# Reshaping a nanobody against a DUF488 protein

Our target is a DUF488 domain-containing protein from Bacillota, possibly just one domain of it: MKGKLYLSYFAKLKQGKGKKISMAQFNPKWLKEGDIDLHLKELAPSRDLLLDYKYRKLSWDKYTERYLKQLNNFNRYKNGQLQTRSDLDRLLEYLDNGEDVTLYCFERNGEQCHRYILGDIIKRFGYEVGEI

Our starting binder is a nanobody: QVQLQQSGGGLVQAGGSLRLSCAASGRNARFFLAGWFRQAPGKEREFVGGINAITLDTTYADSVRGRFTISRDDAKATVYLQMNSLKPEDTAVYYCATRSYTGSGNGERYYDIWGQGTQVTVSS

Predicted structure:
């Protein structure tokens, strides 16, 4: 039985279920050790992507396109063999092993956020995805 | 653990159409990178086209671009190859393939799970 993914934000930290994972570029300063089980930084938009969105009027559609390309680029191969699994592959393994996961970033529910882009990918792969 | 089951091949006259199906089953039945390959008698297996499940980008070999279309149905964990305007040189065994991990690539080395193959024969 696969685990369920929950999309949430840091202000609701206590309401998270299962493994609590940050997908933000930087965690909040008030975050204490143990509040988050893992920080999967590859699931966050790169700094350049954030700056282009914030300061160069990058559209959300172009942001989405670049974010998706970013997620796809973290696996490394040598001589045709996988050397390092991406954070996305690690996330999917937790769910495949029956672990529920809550992903955190800063934006409140309903605001434009990369967590919804990732959530749609995870739904497409056949996992249940909720919002907290 | 993922297994791929192909269907939809057969005999068709030149100019006709066929739709190939590739259904994933098993514990993690999904496509991260879905690819179609074909092998004609006496030739090396060649890439036909692929779709990336993350970016949704499609890629096609020059020989089939404009005639073949890849699509997916996530609810059925199934990928399709719609083949239109078929030519005798399209005659081959067609294979679908996927990979266990995320990433991109169109070479056969990027795929670690393969379907059983289905024969497509295009008569003149």
């Amino acid at each position: 039985m696969k685990g369920k993914l929950y999309l949430s934000y840091f202000a609701k930290l206590k309401q998270g279920k299962g493994k609590k994972i940050s997908m933000a570029q930087f965690n909040p300063k008030w975050l204490k050790e143990g509040d988050i089980d893992l920080h999967l930084k590859e699931l966050a938009p790169s700094r350049d992507l954030l700056l282009d969105y914030k300061y160069r009027k990058l559209s959300w559609d172009k942001y989405t396109e670049r974010y998706l390309k970013q997620l796809n680029n973290f696996n490394r191969y040598k001589n045709g063999q996988l050397q390092t699994r991406s954070d996305l592959d690690r996330l999917l393994e937790y769910l495949d092993n029956g672990e529920d996961v809550t992903l955190y970033c800063f934006e409140r529910n309903g605001e434009q956020c990369h967590r919804y882009i990732l959530g749609d990918i995870i739904k497409r792969f056949g996992y249940e995805v909720g919002e907290i | 653990q993922v297994q791929l089951q192909q269907s939809g091949g057969g005999l068709v006259q030149a100019g006709g159409s066929l739709r190939l199906s590739c259904a994933a089953s098993g514990r993690n039945a999904r496509f991260f990178l879905a690819g179609w390959f074909r092998q004609a008698p006496g030739k090396e297996r060649e890439f036909v086209g692929g779709i990336n499940a993350i970016t949704l980008d499609t890629t096609y070999a020059d020989s089939v671009r404009g005639r073949f279309t890849i699509s997916r149905d996530d609810a059925k964990a199934t990928v399709y190859l719609q083949m239109n305007s078929l030519k005798p040189e399209d005659t081959a065994v067609y294979y679908c393939a996927t990979r266990s991990y995320t990433g991109s690539g169109n070479g056969e080395r990027y795929y670690d799970i393969w379907g059983q193959g289905t024969q497509v024969t295009v008569s003149s």

Let's look at the site, which is mostly helical. The target offers a hydrophobic patch of L68, L88, L92, I121 and F125, bordered by R124 and D96, and a more polar region around N72, N75, Y77 and D89. The nanobody's CDR1 loop lies by target D96, CDR2 covers much of the patch, and CDR3 reaches into the polar region.

Numbering runs sequentially along each chain and follows no antibody scheme. Every structure and every shift in binding here is computed, not measured. We compare each variant with the parent, meaning the best design so far.

## 1. R30V, L56Y, T102N

We begin with a change in each loop. Binder R30 forms a salt bridge with target D96 and contacts F125 and Y127. Binder L56 rests on target R124, while T102 hydrogen-bonds to target N75, S86 and D89.

Computed binding goes down sharply, and no reliable bound arrangement emerges. Valine cannot make the salt bridge, and asparagine may not fit where threonine does, but we cannot divide the blame.

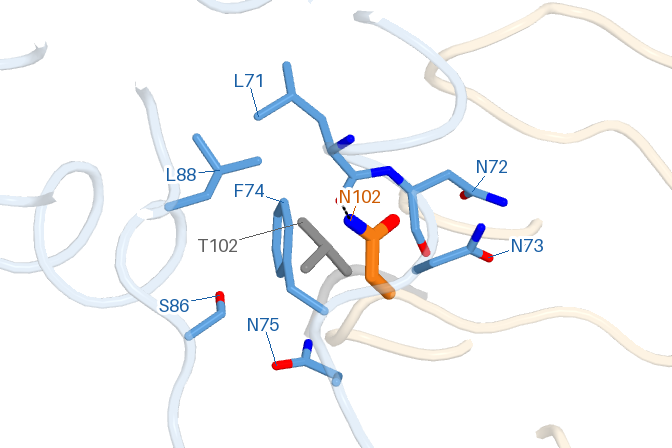
T102N beside target N72, N75, S86 and L88, with the old side chain gray, the new one orange and target residues blue. Here and below, any dashes link polar atoms that lie close in one sampled model; a bond that most other predictions lack is treated as absent in the text.

## 2. A53W

In CDR2, A53 lies against target F125, and its backbone hydrogen-bonds to target R124.

Tryptophan here is predicted to be advantageous, so this becomes the parent. W53 keeps the backbone bond and presses against both target residues, while its neighbor I54 gains contacts with the same pair. The broad ring probably helps by covering aromatic and arginine surfaces that a methyl group leaves exposed.

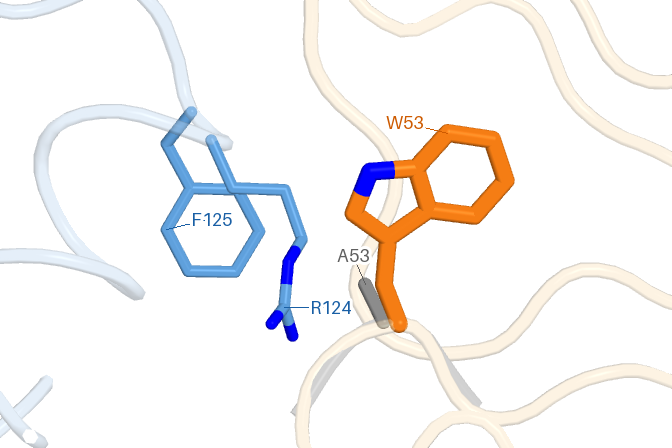
A53W with target R124 and F125.

## 3. I54Y, R99L, Y101E

Binder I54 sits on target L68 and F125. In CDR3, R99 hydrogen-bonds to target Y77, and Y101 lies along target L82 and R85.

The result is a large predicted loss, with no dependable placement of the nanobody. Tyrosine may crowd the patch, leucine cannot supply arginine's hydrogen bond, and glutamate may be repelled by target D89. Any of these could contribute.

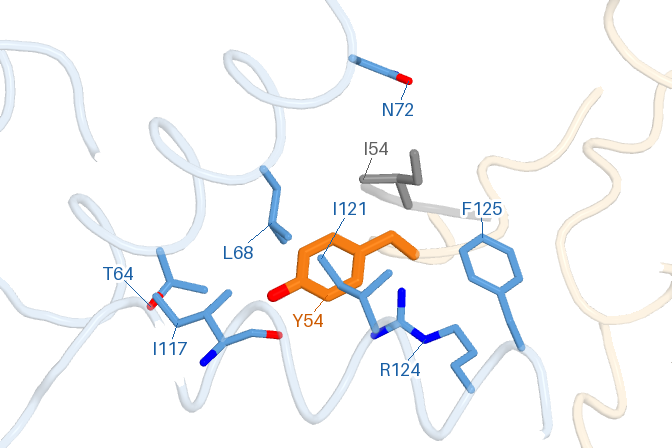
I54Y, laid onto the parent's pose, among target L68, I121, R124 and F125.

## 4. N52Y, W53M, I54D

Now consider a continuous stretch of CDR2. N52 hydrogen-bonds to target N72, W53 covers target R124 and F125, and I54 meets target L68 and F125.

Together the changes are predicted to be severely damaging, and the complex is too uncertain to read contacts from. Burying aspartate's charge in a hydrophobic patch is a plausible cause, though the tryptophan ring and the asparagine disappear too.

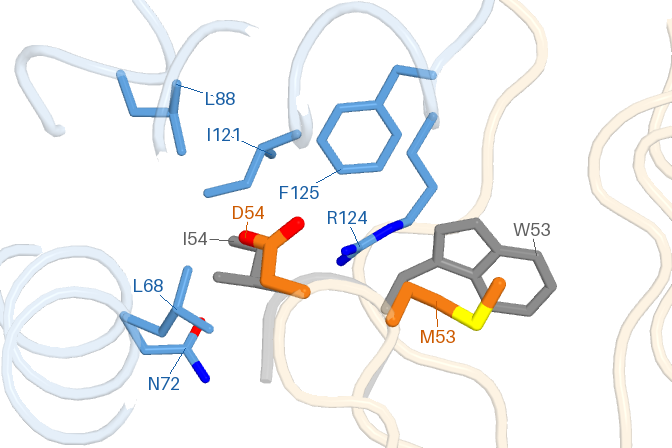
I54D and W53M on the parent's pose, with target L68, I121, R124 and F125.

## 5. T55V, G103S, S104M

T55 in CDR2 touches target L68 and K69. In CDR3, G103 only grazes target N72, N75 and Y77, and S104 bonds to N72 backbone to backbone.

Predicted binding is weaker. V55 keeps target L68 and S103 gains a hydrogen bond to target D89, but M104 loses the backbone bond and merely brushes target F74 and Y77. Binder T102 also loses its bond to Y77, suggesting that CDR3 sits less comfortably.

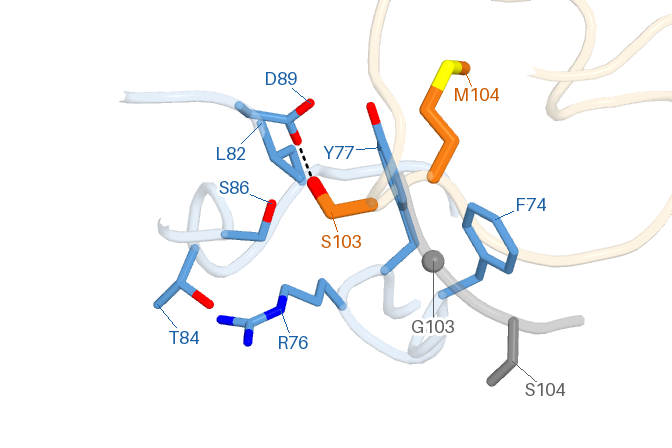
G103S and S104M near target F74, R76, Y77 and D89.

## 6. I54V

Here we trim one carbon from I54, which contacts target L68 and F125 and bonds through its backbone to target R124.

The change is predicted to be neutral, and the parent stays. Valine lets go of L68 but retains F125 and the backbone bond. A slightly smaller branched hydrophobe apparently does the same job.

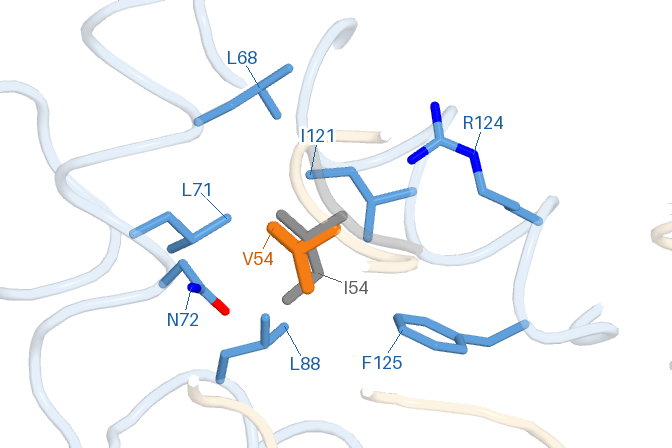
I54V amid target L68, L88, I121, R124 and F125.

## 7. F32S, I54V, Y101V

The same trim now comes with the removal of two aromatic rings. F32 in CDR1 leans on target L92 and F125, and Y101 in CDR3 contacts target L82 and hydrogen-bonds to R85.

Computed binding goes up, and all three changes carry forward. S32 scarcely reaches target F125, V54 still rests on it, and V101 fits against target N75, L82 and D89. Since I54V alone is neutral, the gain probably involves position 32, position 101 or the combination. Smaller side chains may let the loops settle more easily.

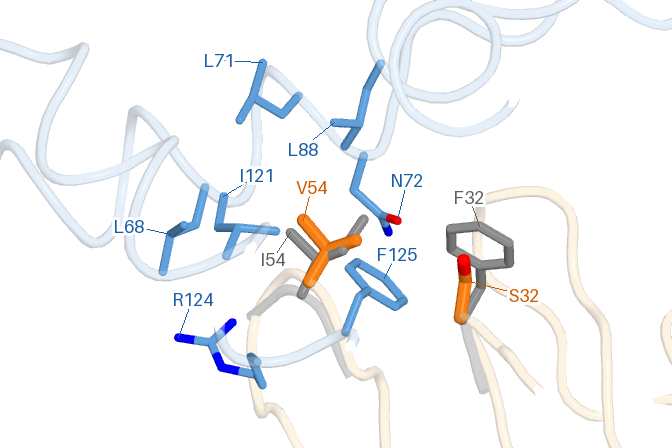
I54V and F32S with target L68, I121, R124 and F125.

## 8. F31Q, L56I, S104H

These positions make modest contacts. Binder F31 skims target F125, L56 lies on target R124, and S104 now just reaches target N72.

This variant is predicted to be strongly deleterious, and it finds no convincing position on the target. The old contacts do not explain so large an effect; altered loop shape or crowding is possible.

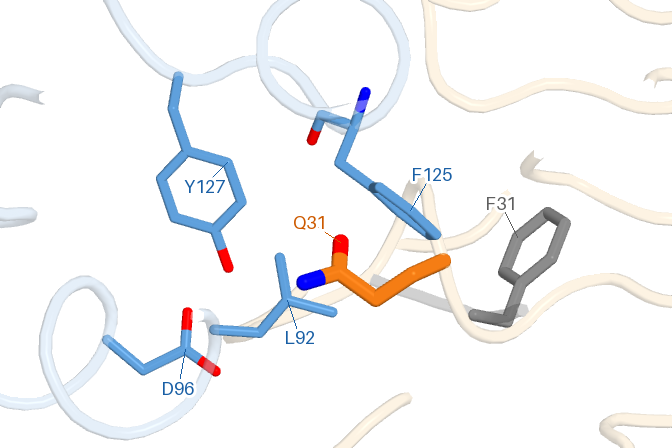
F31Q, placed on the parent's pose, near target L92, D96, F125 and Y127.

## 9. S32P, L33Q, G105S

In CDR1, S32 has only a glancing contact with target F125. Neither its neighbor L33 nor G105 in CDR3 touches the target consistently.

We get a predicted gain, and a new parent. The new residues engage the target no more than the old ones, although binder V54 picks up target L68. Direct contacts offer little explanation. Adding proline and removing glycine both restrict a backbone, so the loops may be better held in shape, but no single change can take the credit.

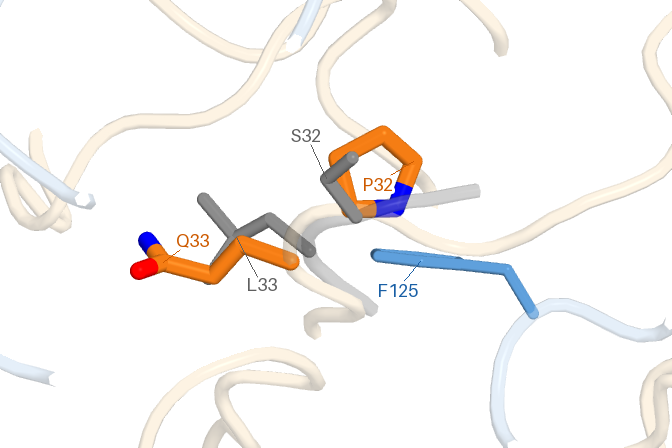
S32P and L33Q with target F125.

## 10. T102S

This change removes a single methyl group. T102 hydrogen-bonds to target N75 and D89 through both backbone and side chain, and nestles against target L88.

Predicted binding is far weaker. Serine still has a hydroxyl, yet it retains only hydrogen bonding to D89. The likely lesson is that threonine's methyl both fills space beside L88 and holds the polar groups in register.

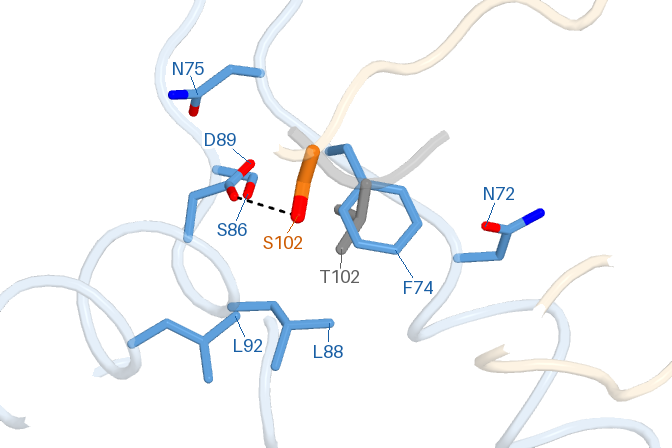
T102S among target N75, S86, L88 and D89.

## 11. N28Y, W53Q, V54P

N28 in CDR1 touches target D96. In CDR2, W53 covers target R124 and F125, while V54 sits among target L68, N72, I121 and F125. Both CDR2 residues bond to R124 through their backbones.

Computed binding falls steeply, leaving no trustworthy picture of the complex. Glutamine gives up the aromatic surface, and proline lacks a backbone NH, so a disrupted CDR2 is a reasonable guess. N28Y may contribute too.

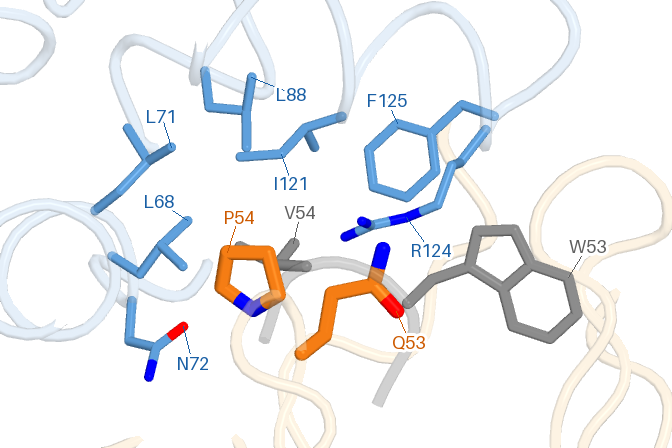
V54P and W53Q beside target L68, I121, R124 and F125.

## 12. R27T, N28D, D57W

In CDR1, R27 hydrogen-bonds to target N97 and the backbone of D96, and N28 rests against that same aspartate. D57 in CDR2 lightly touches target K69.

A large predicted loss follows, with the binding geometry unresolved. Removing a positive charge and adding a negative one beside D96 probably creates repulsion, although the bulky W57 is another suspect.

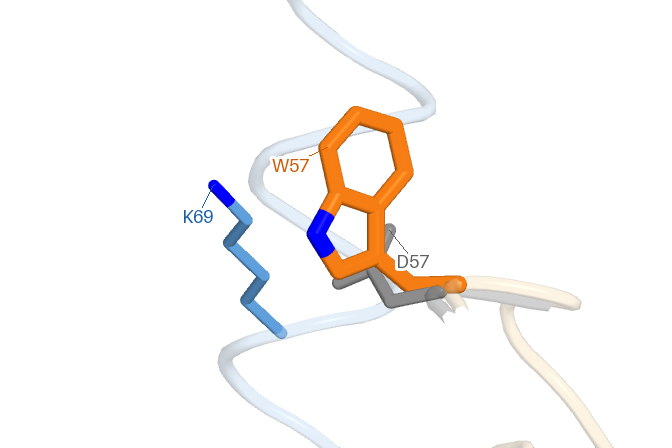
D57W, overlaid on the parent's pose, with target K69.

## 13. P32L, L56R, S104G

Binder P32 grazes target F125, L56 lies along target R124, and S104 now hydrogen-bonds to target N73.

The combination is predicted to be highly damaging. L32 makes fuller contact with F125, but R56 puts positive charge next to R124, and G104 loses the bond to N73. Binder W53 also stops pressing on R124. Charge repulsion may be unsettling CDR2, though this variant does not isolate it.

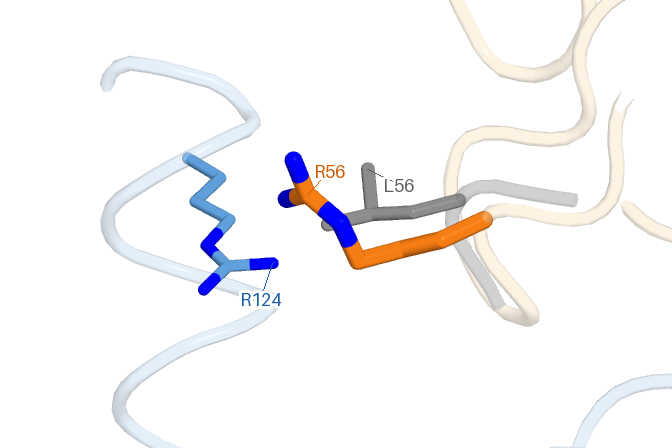
L56R next to target R124.

## 14. T102Y, S104N, Y110W

All three changes enlarge CDR3 residues. T102 engages target N75, L88 and D89, S104 bonds to target N73, and Y110 leans on target Y77.

Here computed binding drops a long way. Y102 trades its network for contact with target N72, N104 also bonds to N72, and W110 has no lasting target contact. Given the serine result, losing threonine's close fit is the likeliest cause.

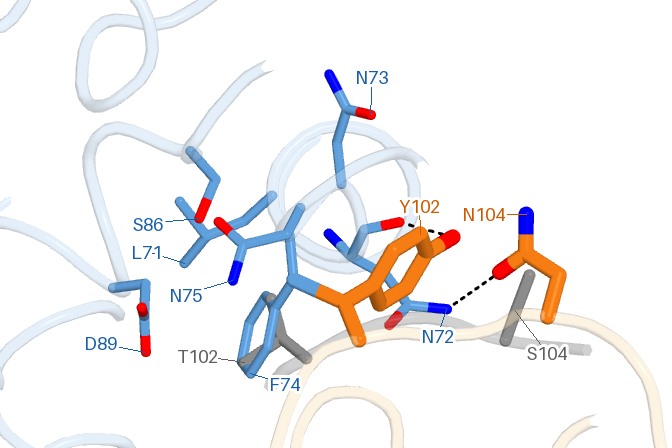
T102Y and S104N with target N72, N73, N75 and D89.

## 15. G103A

Now we add a methyl group to G103, whose backbone hydrogen-bonds to target N72.

That addition is predicted to be strongly deleterious. A103 loses the bond and hardly reaches target N75, and over in CDR2, V54 loses target L68. Glycine probably permits a backbone shape that other residues resist, which would also fit the predicted loss in the variant containing G103S.

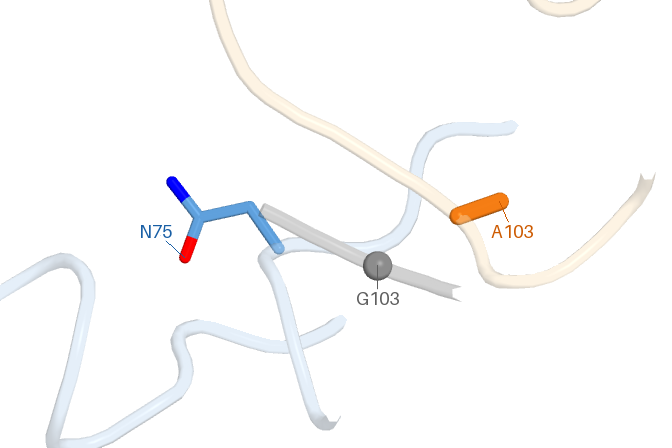
G103A near target N75, with the parent laid onto the variant's pose.

## 16. R27M, V101L, G103P

Binder R27 bonds to target D96 and N97, V101 fits against target N75, L82 and D89, and G103 bonds to target N72.

Predicted binding is much weaker, and the nanobody cannot be placed with confidence. If position 103 needs glycine's freedom, proline should suit it poorly. Losing arginine's polar contacts and enlarging V101 may add to the cost.

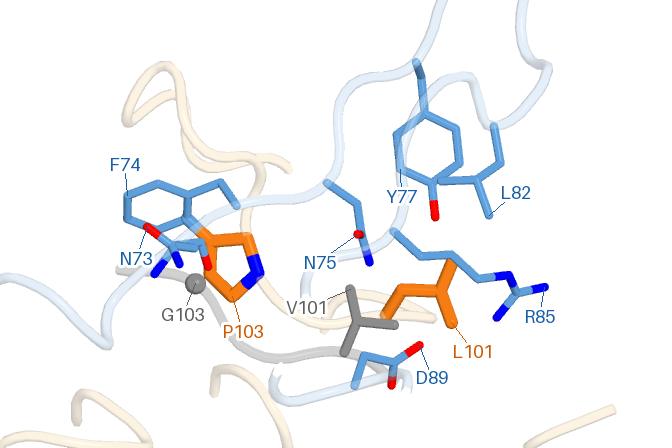
V101L and G103P among target N75, Y77, L82 and D89.

## What the predictions favor

The best design overall is variant 9, which carries F32P, L33Q, A53W, I54V, Y101V and G105S relative to the start. Its predicted binding is far stronger than the starting design's, and its interface is modelled with confidence.

Its sequence is: QVQLQQSGGGLVQAGGSLRLSCAASGRNARFPQAGWFRQAPGKEREFVGGINWVTLDTTYADSVRGRFTISRDDAKATVYLQMNSLKPEDTAVYYCATRSVTGSSNGERYYDIWGQGTQVTVSS

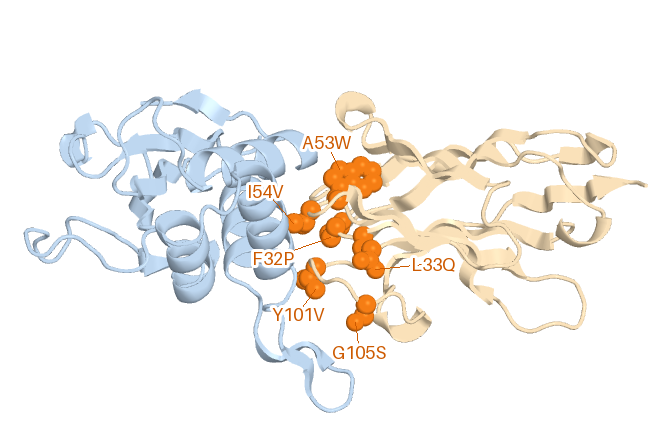
The final complex, with the target pale blue, the binder pale orange and side chains that differ from the start as orange spheres.

So what does this target want? The clearest evidence comes from single changes. In CDR2, the predictions favor tryptophan at 53 over target R124 and F125, and accept either valine or isoleucine at 54. In CDR3, they favor threonine at 102, bonded to target N75 and D89, followed by glycine at 103 against target N72. At those two CDR3 positions, one methyl group either way brings a large predicted loss: removed from the threonine, or added to the glycine.

Combined changes give more tentative advice. They favor keeping binder R27 and R30 near target D96, leucine at 56 and serine at 104, with compact residues at 32 and 101. They disfavor positive charge beside target R124, negative charge beside target D96 or in the hydrophobic patch, and extra bulk across binder positions 102 to 104.